# Designing a minibinder for a Listeria DUF669 protein

How can a small helical protein grip a surface where positive charges, polar loops and aromatic rings lie side by side? This site on a DUF669 domain-containing protein from Listeria offers charge pairing, hydrogen bonds and nonpolar packing, but any polar group buried there needs a partner to replace the water it loses.

The target sequence: MKYNLSDFQSSVPEGIVLFKILEASEDCIFTKKAEEQAVIAMTLEITSPINKRLTETITSYRLFINSHDKSPFYQFLKAVSLALNSSGIDDVKELIGLGGEVDYRRVPSKNSDRTFARFSNWIIWSPPEICHQQLDHYQAEVNDWSDVDDFV

The starting 91-residue binder: MSIIFSPAFRGSRRYRLYLRLRRLLLAIQRRRMREAGFELTDERLEIIEQGVDQFVDFIMAGGDPEAVNDFFGDLDDEDQAEVIAQARELQ

Backbone model:
């Protein structure tokens, strides 16, 4: 068949996708004397879990920094903190290289034929060095408790 | 969170309330950006849409509508009251 509909489907399907954070930065929008709004802007590579050769780059995905526990930002930061075994991050550059799974939707822009991405339900995978650090730490504590005569 | 965008909910009253709140917030934020002297470039419209959708996601997750100013800065009293009222109805 010369023209398959699947050959013209170049976009990653909506739903659960694999992702990797390629870039991350802080920005401030709607800057006024009393009304600054901080965001984290990210560039994501997303990949279809069904067709892993099908990828897209999502530029300038923004999370509005917000302390409310039901906000998208807080839920994202919670997933990051869990993956890094930390209470948070010191620098948004720590996000670069993190990957995992996320629910991806496309929302049409009201004023153009453009769409923009919505992400929810972040699952971020722990890096290997974090897993090894946790195991080494636990093992050292067990050894300390088992042999007091060797320690000062 | 994407349950409102599912085909099963697109005919529901809750979906219509979602669309109404989203439309209100988009109108408010576009007006505020113009009044603050910002050009409504495609990028700025995208920023507005992202912020609105993140607040609506917060409301759909059961967040307190009184938190609206923590998402958008200080709204006019009339706008704030209308957003809170519609957000509570959506919940």
């Amino acid at each position: 068949m010369k023209y398959n509909l699947s050959d013209f489907q170049s976009s990653v399907p909506e739903g659960i996708v694999l992702f990797k954070i390629l870039e991350a930065s802080e920005d401030c929008i709607f800057t006024k004397k009393a009304e600054e709004q901080a965001v984290i802007a990210m560039t994501l590579e997303i990949t279809s879990p069904i067709n892993k050769r099908l990828t897209e780059t999502i530029t300038s995905y923004r999370l509005f920094i917000n302390s409310h526990d039901k906000s998208p930002f807080y839920q994202f930061l919670k997933a990051v903190s869990l993956a890094l075994n930390s209470s948070g991050i010191d620098d948004v550059k720590e996000l670069i290289g993190l990957g995992g799974e996320v629910d991806y939707r496309r929302v049409p822009s009201k004023n153009s034929d453009r769409t923009f991405a919505r992400f929810s339900n972040w699952i971020i995978w722990s890096p290997p060095e974090i897993c090894h650090q946790q195991l080494d730490h636990y093992q050292a504590e067990v050894n300390d408790w088992s042999d007091v005569d060797d320690f000062v | 969170m994407s349950i409102i965008f599912s085909p099963a909910f697109r005919g529901s009253r809750r979906y219509r309330l979602y669309l109404r709140l989203r439309r209100l917030l988009l109108a408010i934020q576009r007006r505020r950006m113009r009044e603050a002297g910002f050009e409504l470039t495609d990028e700025r419209l995208e920023i507005i849409e992202q912020g609105v959708d993140q607040f609506v996601d917060f409301i759909m997750a059961g967040g307190d509508p009184e938190a609206v100013n923590d998402f958008f800065g200080d709204l006019d009293d009339e706008d704030q009251a209308e957003v809170i009222a519609q957000a509570r109805e959506l919940q």

All structures and binding outcomes here are computed predictions, not experimental measurements. Each design makes replacements in the reference, the best binder so far, initially the starting sequence.

## What does D53T+D57N+F58Y do?

The modelled interaction gets much weaker, with no reliable pose. In the reference, binder Asp53 and Asp57 meet target Arg118, the latter through a salt bridge, while binder Phe58 lies against target His68, Lys70 and Ser71. Removing both negative charges may leave the arginine poorly matched.

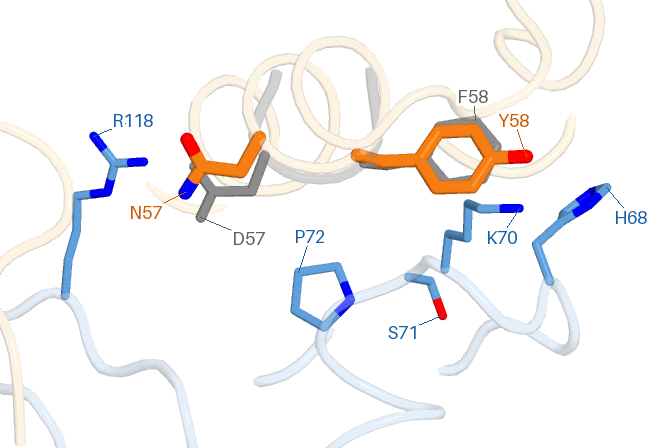
D57N and F58Y overlaid on the reference pose near target His68, Lys70 and Arg118, with old side chains gray, new ones orange and target residues blue. Only one of the repeated predictions is pictured each time, with dashes for its possible hydrogen bonds; the text goes by what most predictions agree on, which may be fewer bonds.

## How does D53I+F58W+D70A fare?

It is a far poorer predicted binder. Binder Ile53 leaves target Arg118 for Val107 and Phe116, and binder Trp58 keeps its neighbors while bonding to the target Asp69 backbone. However, hydrogen bonds from binder Asp70 to target His68 and binder Tyr18 to target Arg118 disappear, perhaps outweighing those gains.

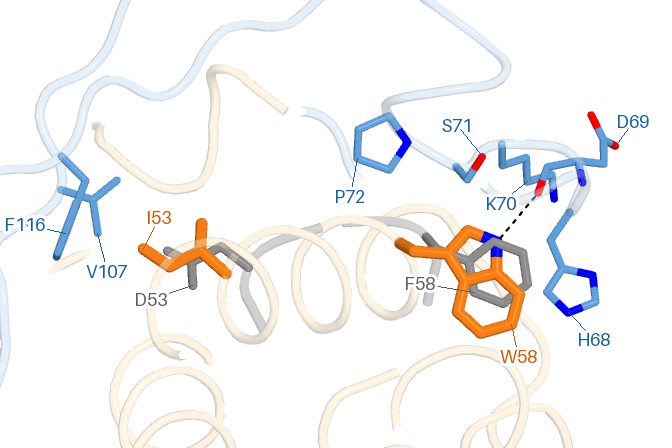
F58W and D53I with target His68, Asp69, Val107 and Phe116.

## What comes of F5Y+D53E+G63R?

This design is predicted to bind much worse, and its placement is uncertain. Binder Phe5 and Asp53 both rest against target Arg118 in the reference; binder Gly63 only grazes target Lys70. Arginine at 63 could repel that lysine, though the cause is unresolved.

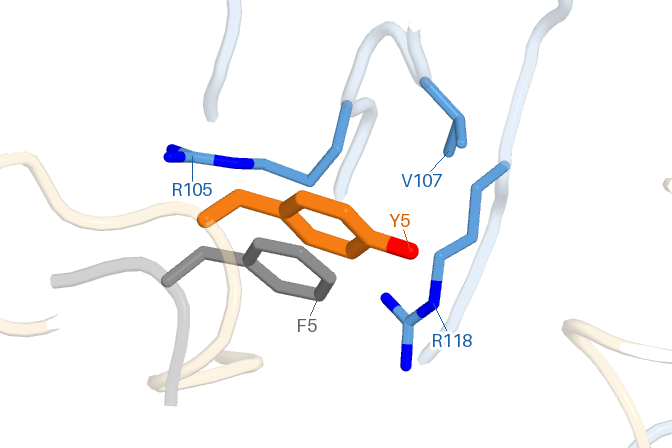
F5Y with target Arg105, Val107 and Arg118.

## And R30Y+E46H+G63A?

It comes out far behind in the prediction, without a dependable pose. Of the original binder residues, only Glu46 makes substantial contact, with target Phe116; Arg30 and Gly63 skim target Asn111 and Lys70. These contacts do little to explain so large a loss.

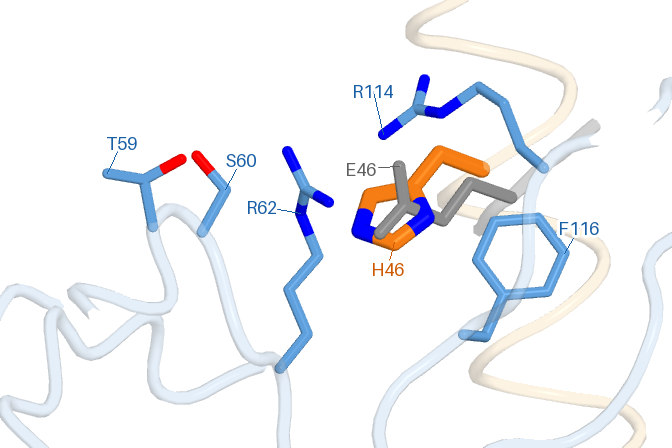
E46H with target Arg62, Arg114 and Phe116.

## What is the effect of F38L+F58W+F71Y?

The combination is expected to hurt. Binder Leu38 hardly reaches target Phe30, where phenylalanine offers ring-to-ring packing, and binder Tyr71 keeps target Asn66 but loses Ser71. Binder Trp58 retains the old contacts, though binder Ala67 loses target His68. Thinner packing may be the cost.

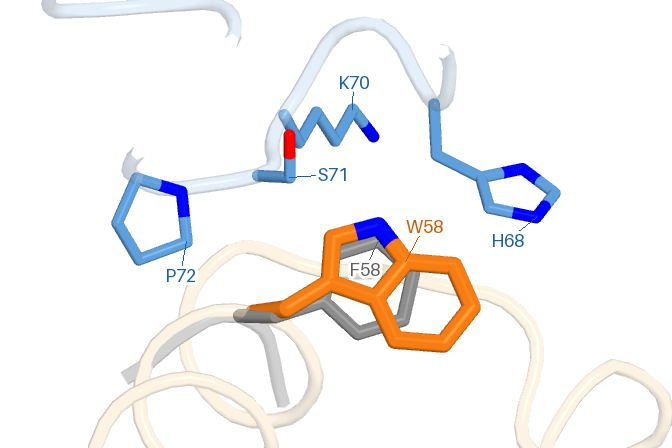
F58W with target His68, Lys70, Ser71 and Pro72.

## How does F5Y+Q50E+F71Y compare?

It is predicted to bind far worse. Binder Glu50 forms a salt bridge with target Arg62, replacing glutamine's hydrogen bond and its packing against target Arg62 and Phe116. Binder Tyr5 shifts from target Arg118 to Arg105, and binder Tyr71 again loses target Ser71. A new charge pair may not repay lost packing and the cost of shedding water.

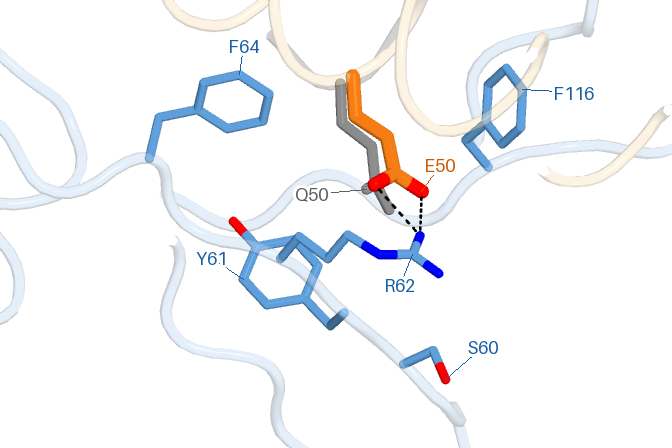
Q50E with target Ser60, Arg62 and Phe116.

## What happens with E46Q+I47H+F58D?

The modelled interaction gets much weaker, and no pose is trustworthy. In the reference, binder Glu46 touches target Phe116, and binder Ile47 nestles against target Ile29, Phe30 and Arg62. Polar histidine may suit that largely greasy patch poorly, while a short, charged binder Asp58 is unlikely to reproduce phenylalanine's packing.

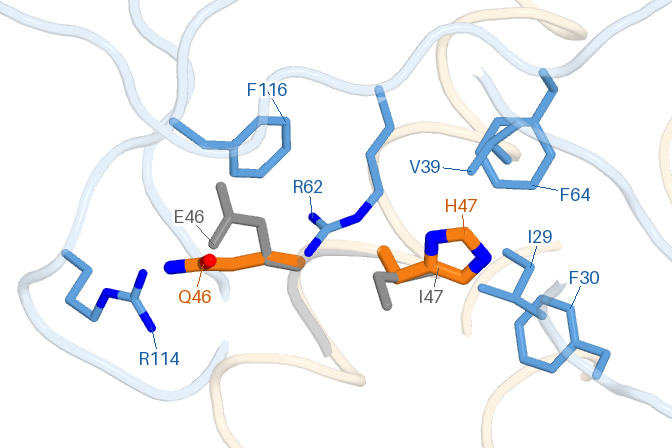
I47H and E46Q overlaid on the reference pose near target Ile29, Phe30, Arg62 and Phe116.

## Where does F5L+F38E+D70F land?

It lands far behind in the prediction. Binder Leu5 moves from target Arg118 to Asp103 and Arg105, binder Glu38 abandons target Phe30, and binder Phe70 touches target His68 without aspartate's hydrogen bond. Binder Arg10 also approaches target Arg105, suggesting added repulsion.

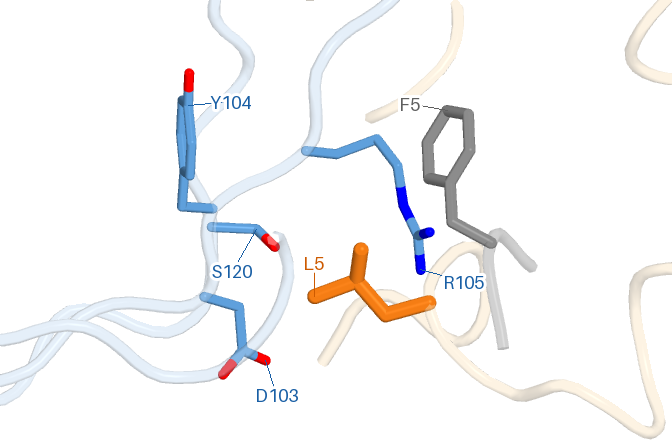
F5L with target Asp103 and Arg105, the old binder overlaid on the new pose.

## What about Q54H+D57E+F58M?

These replacements are expected to hurt badly, and the pose is unreliable. In the reference, binder Gln54 hydrogen-bonds to the backbone of target Arg62 and Phe64 and contacts Leu63 and Pro72. Histidine may miss that geometry, though binder Asp57's salt bridge and Phe58's packing could also be disturbed.

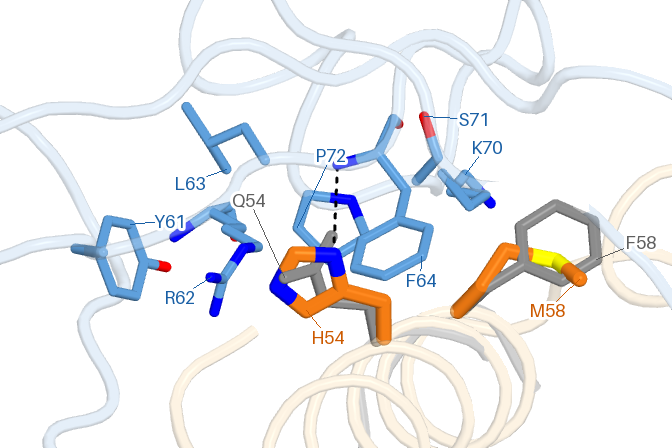
Q54H and F58M with target Arg62, Phe64, Lys70 and Pro72.

## How does I47Y+E49H+F58Q perform?

It is a much poorer predicted binder, with no convincing placement. Tyrosine may crowd binder Ile47's spot beside target Ile29, and histidine may break binder Glu49's hydrogen bonds to target Ser109 and the Lys110 backbone. Binder Gln58's share of the loss cannot be separated out.

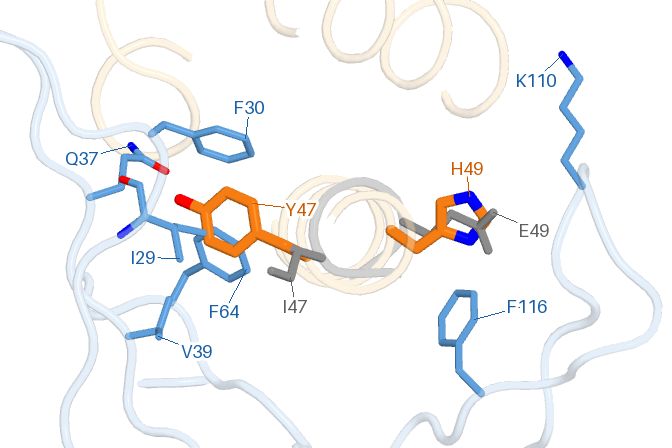
E49H and I47Y overlaid on the reference pose near target Ile29, Phe30, Lys110 and Phe116.

## What follows from A36V+Q54W+F72M?

Predicted binding is far worse, and the model cannot settle on a pose. In the reference, binder Ala36 merely brushes target Lys32, and binder Phe72 has no stable contact. Suspicion falls on bulky tryptophan displacing binder Gln54's bonds to the target backbone.

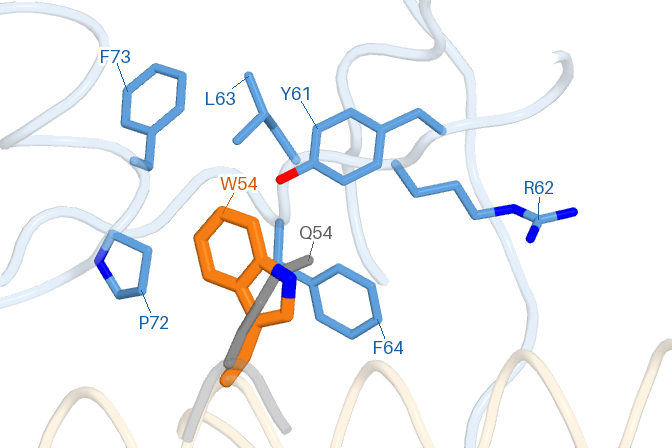
Q54W with target Arg62, Leu63, Phe64 and Pro72.

## What does S2D+L26A+M33Y do?

It comes out ahead in the prediction and becomes the reference. The replaced binder residues explain little: Asp2 stays peripheral, position 26 still lacks steady contact, and Tyr33 only brushes target Phe30, which methionine presses against.

Elsewhere, binder Asp42 gains a salt bridge to target Arg114, binder Ala36 meets target Lys32, and binder Asp53 reaches target Phe116, although binder Tyr18 loses its bond to target Arg118. A subtle reseating may be responsible.

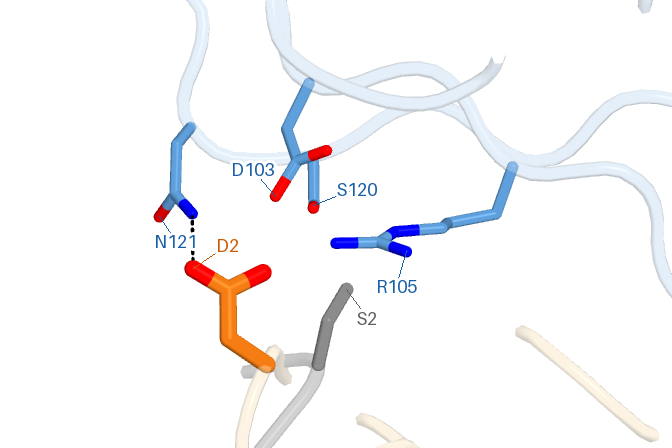
S2D with target Asp103, Arg105, Ser120 and Asn121.

## How does F5R+E49D+F71Y fare?

The modelled interaction gets weaker. Binder Asp49 adds hydrogen bonds to target Ser109 and the Lys110 backbone, but binder Tyr71 loses target Ser71. Binder Arg5 gives up phenylalanine's packing on target Arg105 and Arg118; it pairs with target Glu14 yet sits near Arg105, where repulsion is plausible.

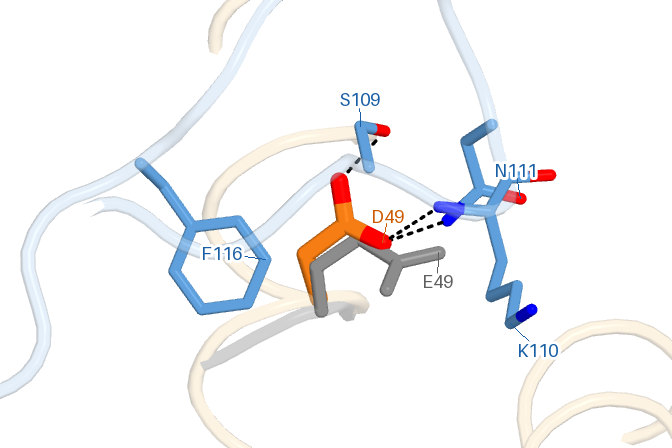
E49D with target Ser109, Lys110, Asn111 and Phe116.

## What comes of L45N+I47V+F58Q?

Predicted binding is about unchanged, so the reference stays. Binder Asn45 loses leucine's contact with target Asn111, while binder Val47 still meets target Ile29 and Arg62. Binder Gln58 preserves phenylalanine's contacts and hydrogen-bonds to target Asn66, suggesting that a ring is not essential here.

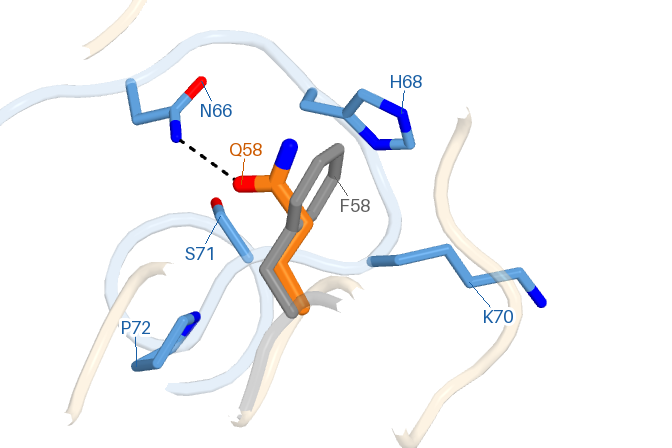
F58Q with target Asn66, His68, Lys70 and Ser71.

## And I4L+E46Q+E49D?

This is a better predicted binder, and it becomes the reference. Binder Leu4 keeps isoleucine's contact with target Arg118, and position 46 remains marginal. Binder Asp49 hydrogen-bonds to target Ser109, Asn111 and the Lys110 backbone, where glutamate bonds only to Asn111. Binder Arg22 also engages target Pro108 and Lys110, and binder Asp2 bonds to target Asp103 through its backbone.

The shorter acid seems to fit this loop well, but it also appears in the poorer F5R+E49D+F71Y design and is never tested alone.

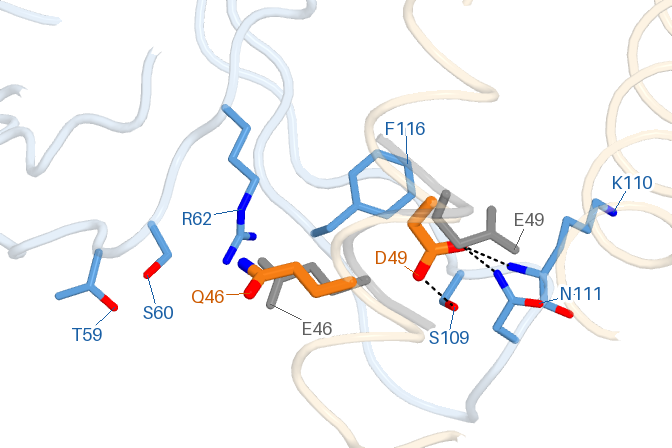
E49D and E46Q with target Arg62, Ser109, Lys110 and Asn111.

## What is the effect of M1N+D2N+D42E?

The prediction stays roughly level, and the reference is kept. Binder Glu42 preserves aspartate's salt bridge to target Arg114, and position 1 goes from faint contact to nothing steady. Binder Asn2 loses the bonds to target Asp103 and Arg118, so these may contribute little.

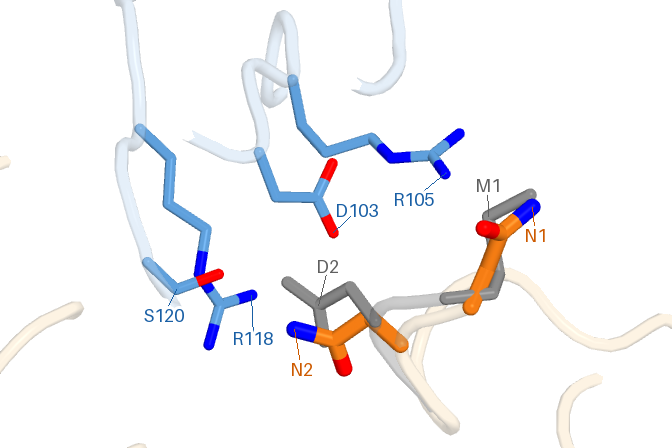
D2N and M1N with target Asp103, Arg105, Arg118 and Ser120.

## How does R30Y+E43W+A67L compare?

It is predicted to bind worse. Binder Tyr30 loses arginine's hydrogen bonds to target Asn111 and the Lys110 backbone, and binder Asp49 loses its bonds to both as well. Binder Trp43 forfeits glutamate's salt bridge with target Arg62, while binder Leu67 still touches target His68. The lost polar links probably explain the decline.

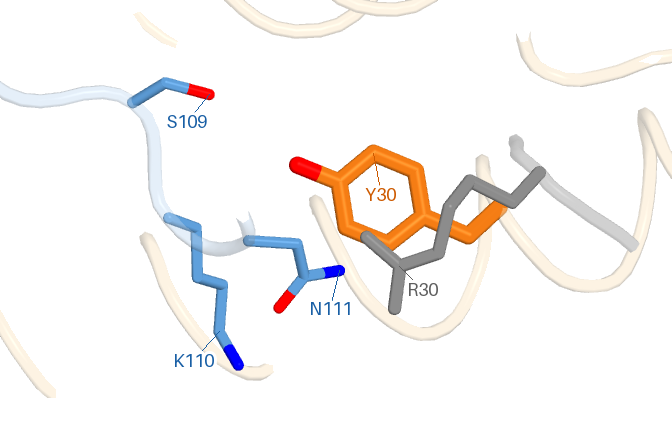
R30Y with target Ser109, Lys110 and Asn111.

## What does this target want from a binder?

The best design overall carries S2D+L26A+M33Y and I4L+E46Q+E49D, and it is predicted to bind better than the start, with a confidently modelled interface.

Its sequence: MDILFSPAFRGSRRYRLYLRLRRLLAAIQRRRYREAGFELTDERLQIIDQGVDQFVDFIMAGGDPEAVNDFFGDLDDEDQAEVIAQARELQ

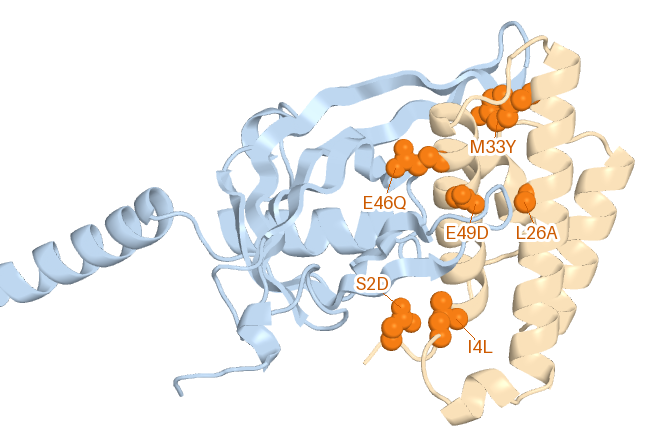
The final complex, with the target pale blue, the binder pale orange and side chains that differ from the start as orange spheres.

Since replacements always come in groups, preferences at single positions are inferences. The predictions favor an interface centered on the binder's third helix, with acids facing the target's arginines: binder position 42 opposite Arg114, 43 opposite Arg62, and 53 and 57 opposite Arg118. They favor glutamine at binder positions 50 and 54 for bonding to the target backbone, and binder Asp49 and Arg30 against the target loop around Lys110 and Asn111.

For packing, they favor phenylalanine at binder positions 5, 38 and 71 and a compact aliphatic side chain at 47. Near target His68, binder Asp70 supplies a hydrogen bond, while position 58 appears to accept phenylalanine or glutamine.

The predictions disfavor rings at binder positions 47 and 54, tyrosine at 71, positive charge beside target Arg105, and stripping away the acids that face the target's arginines.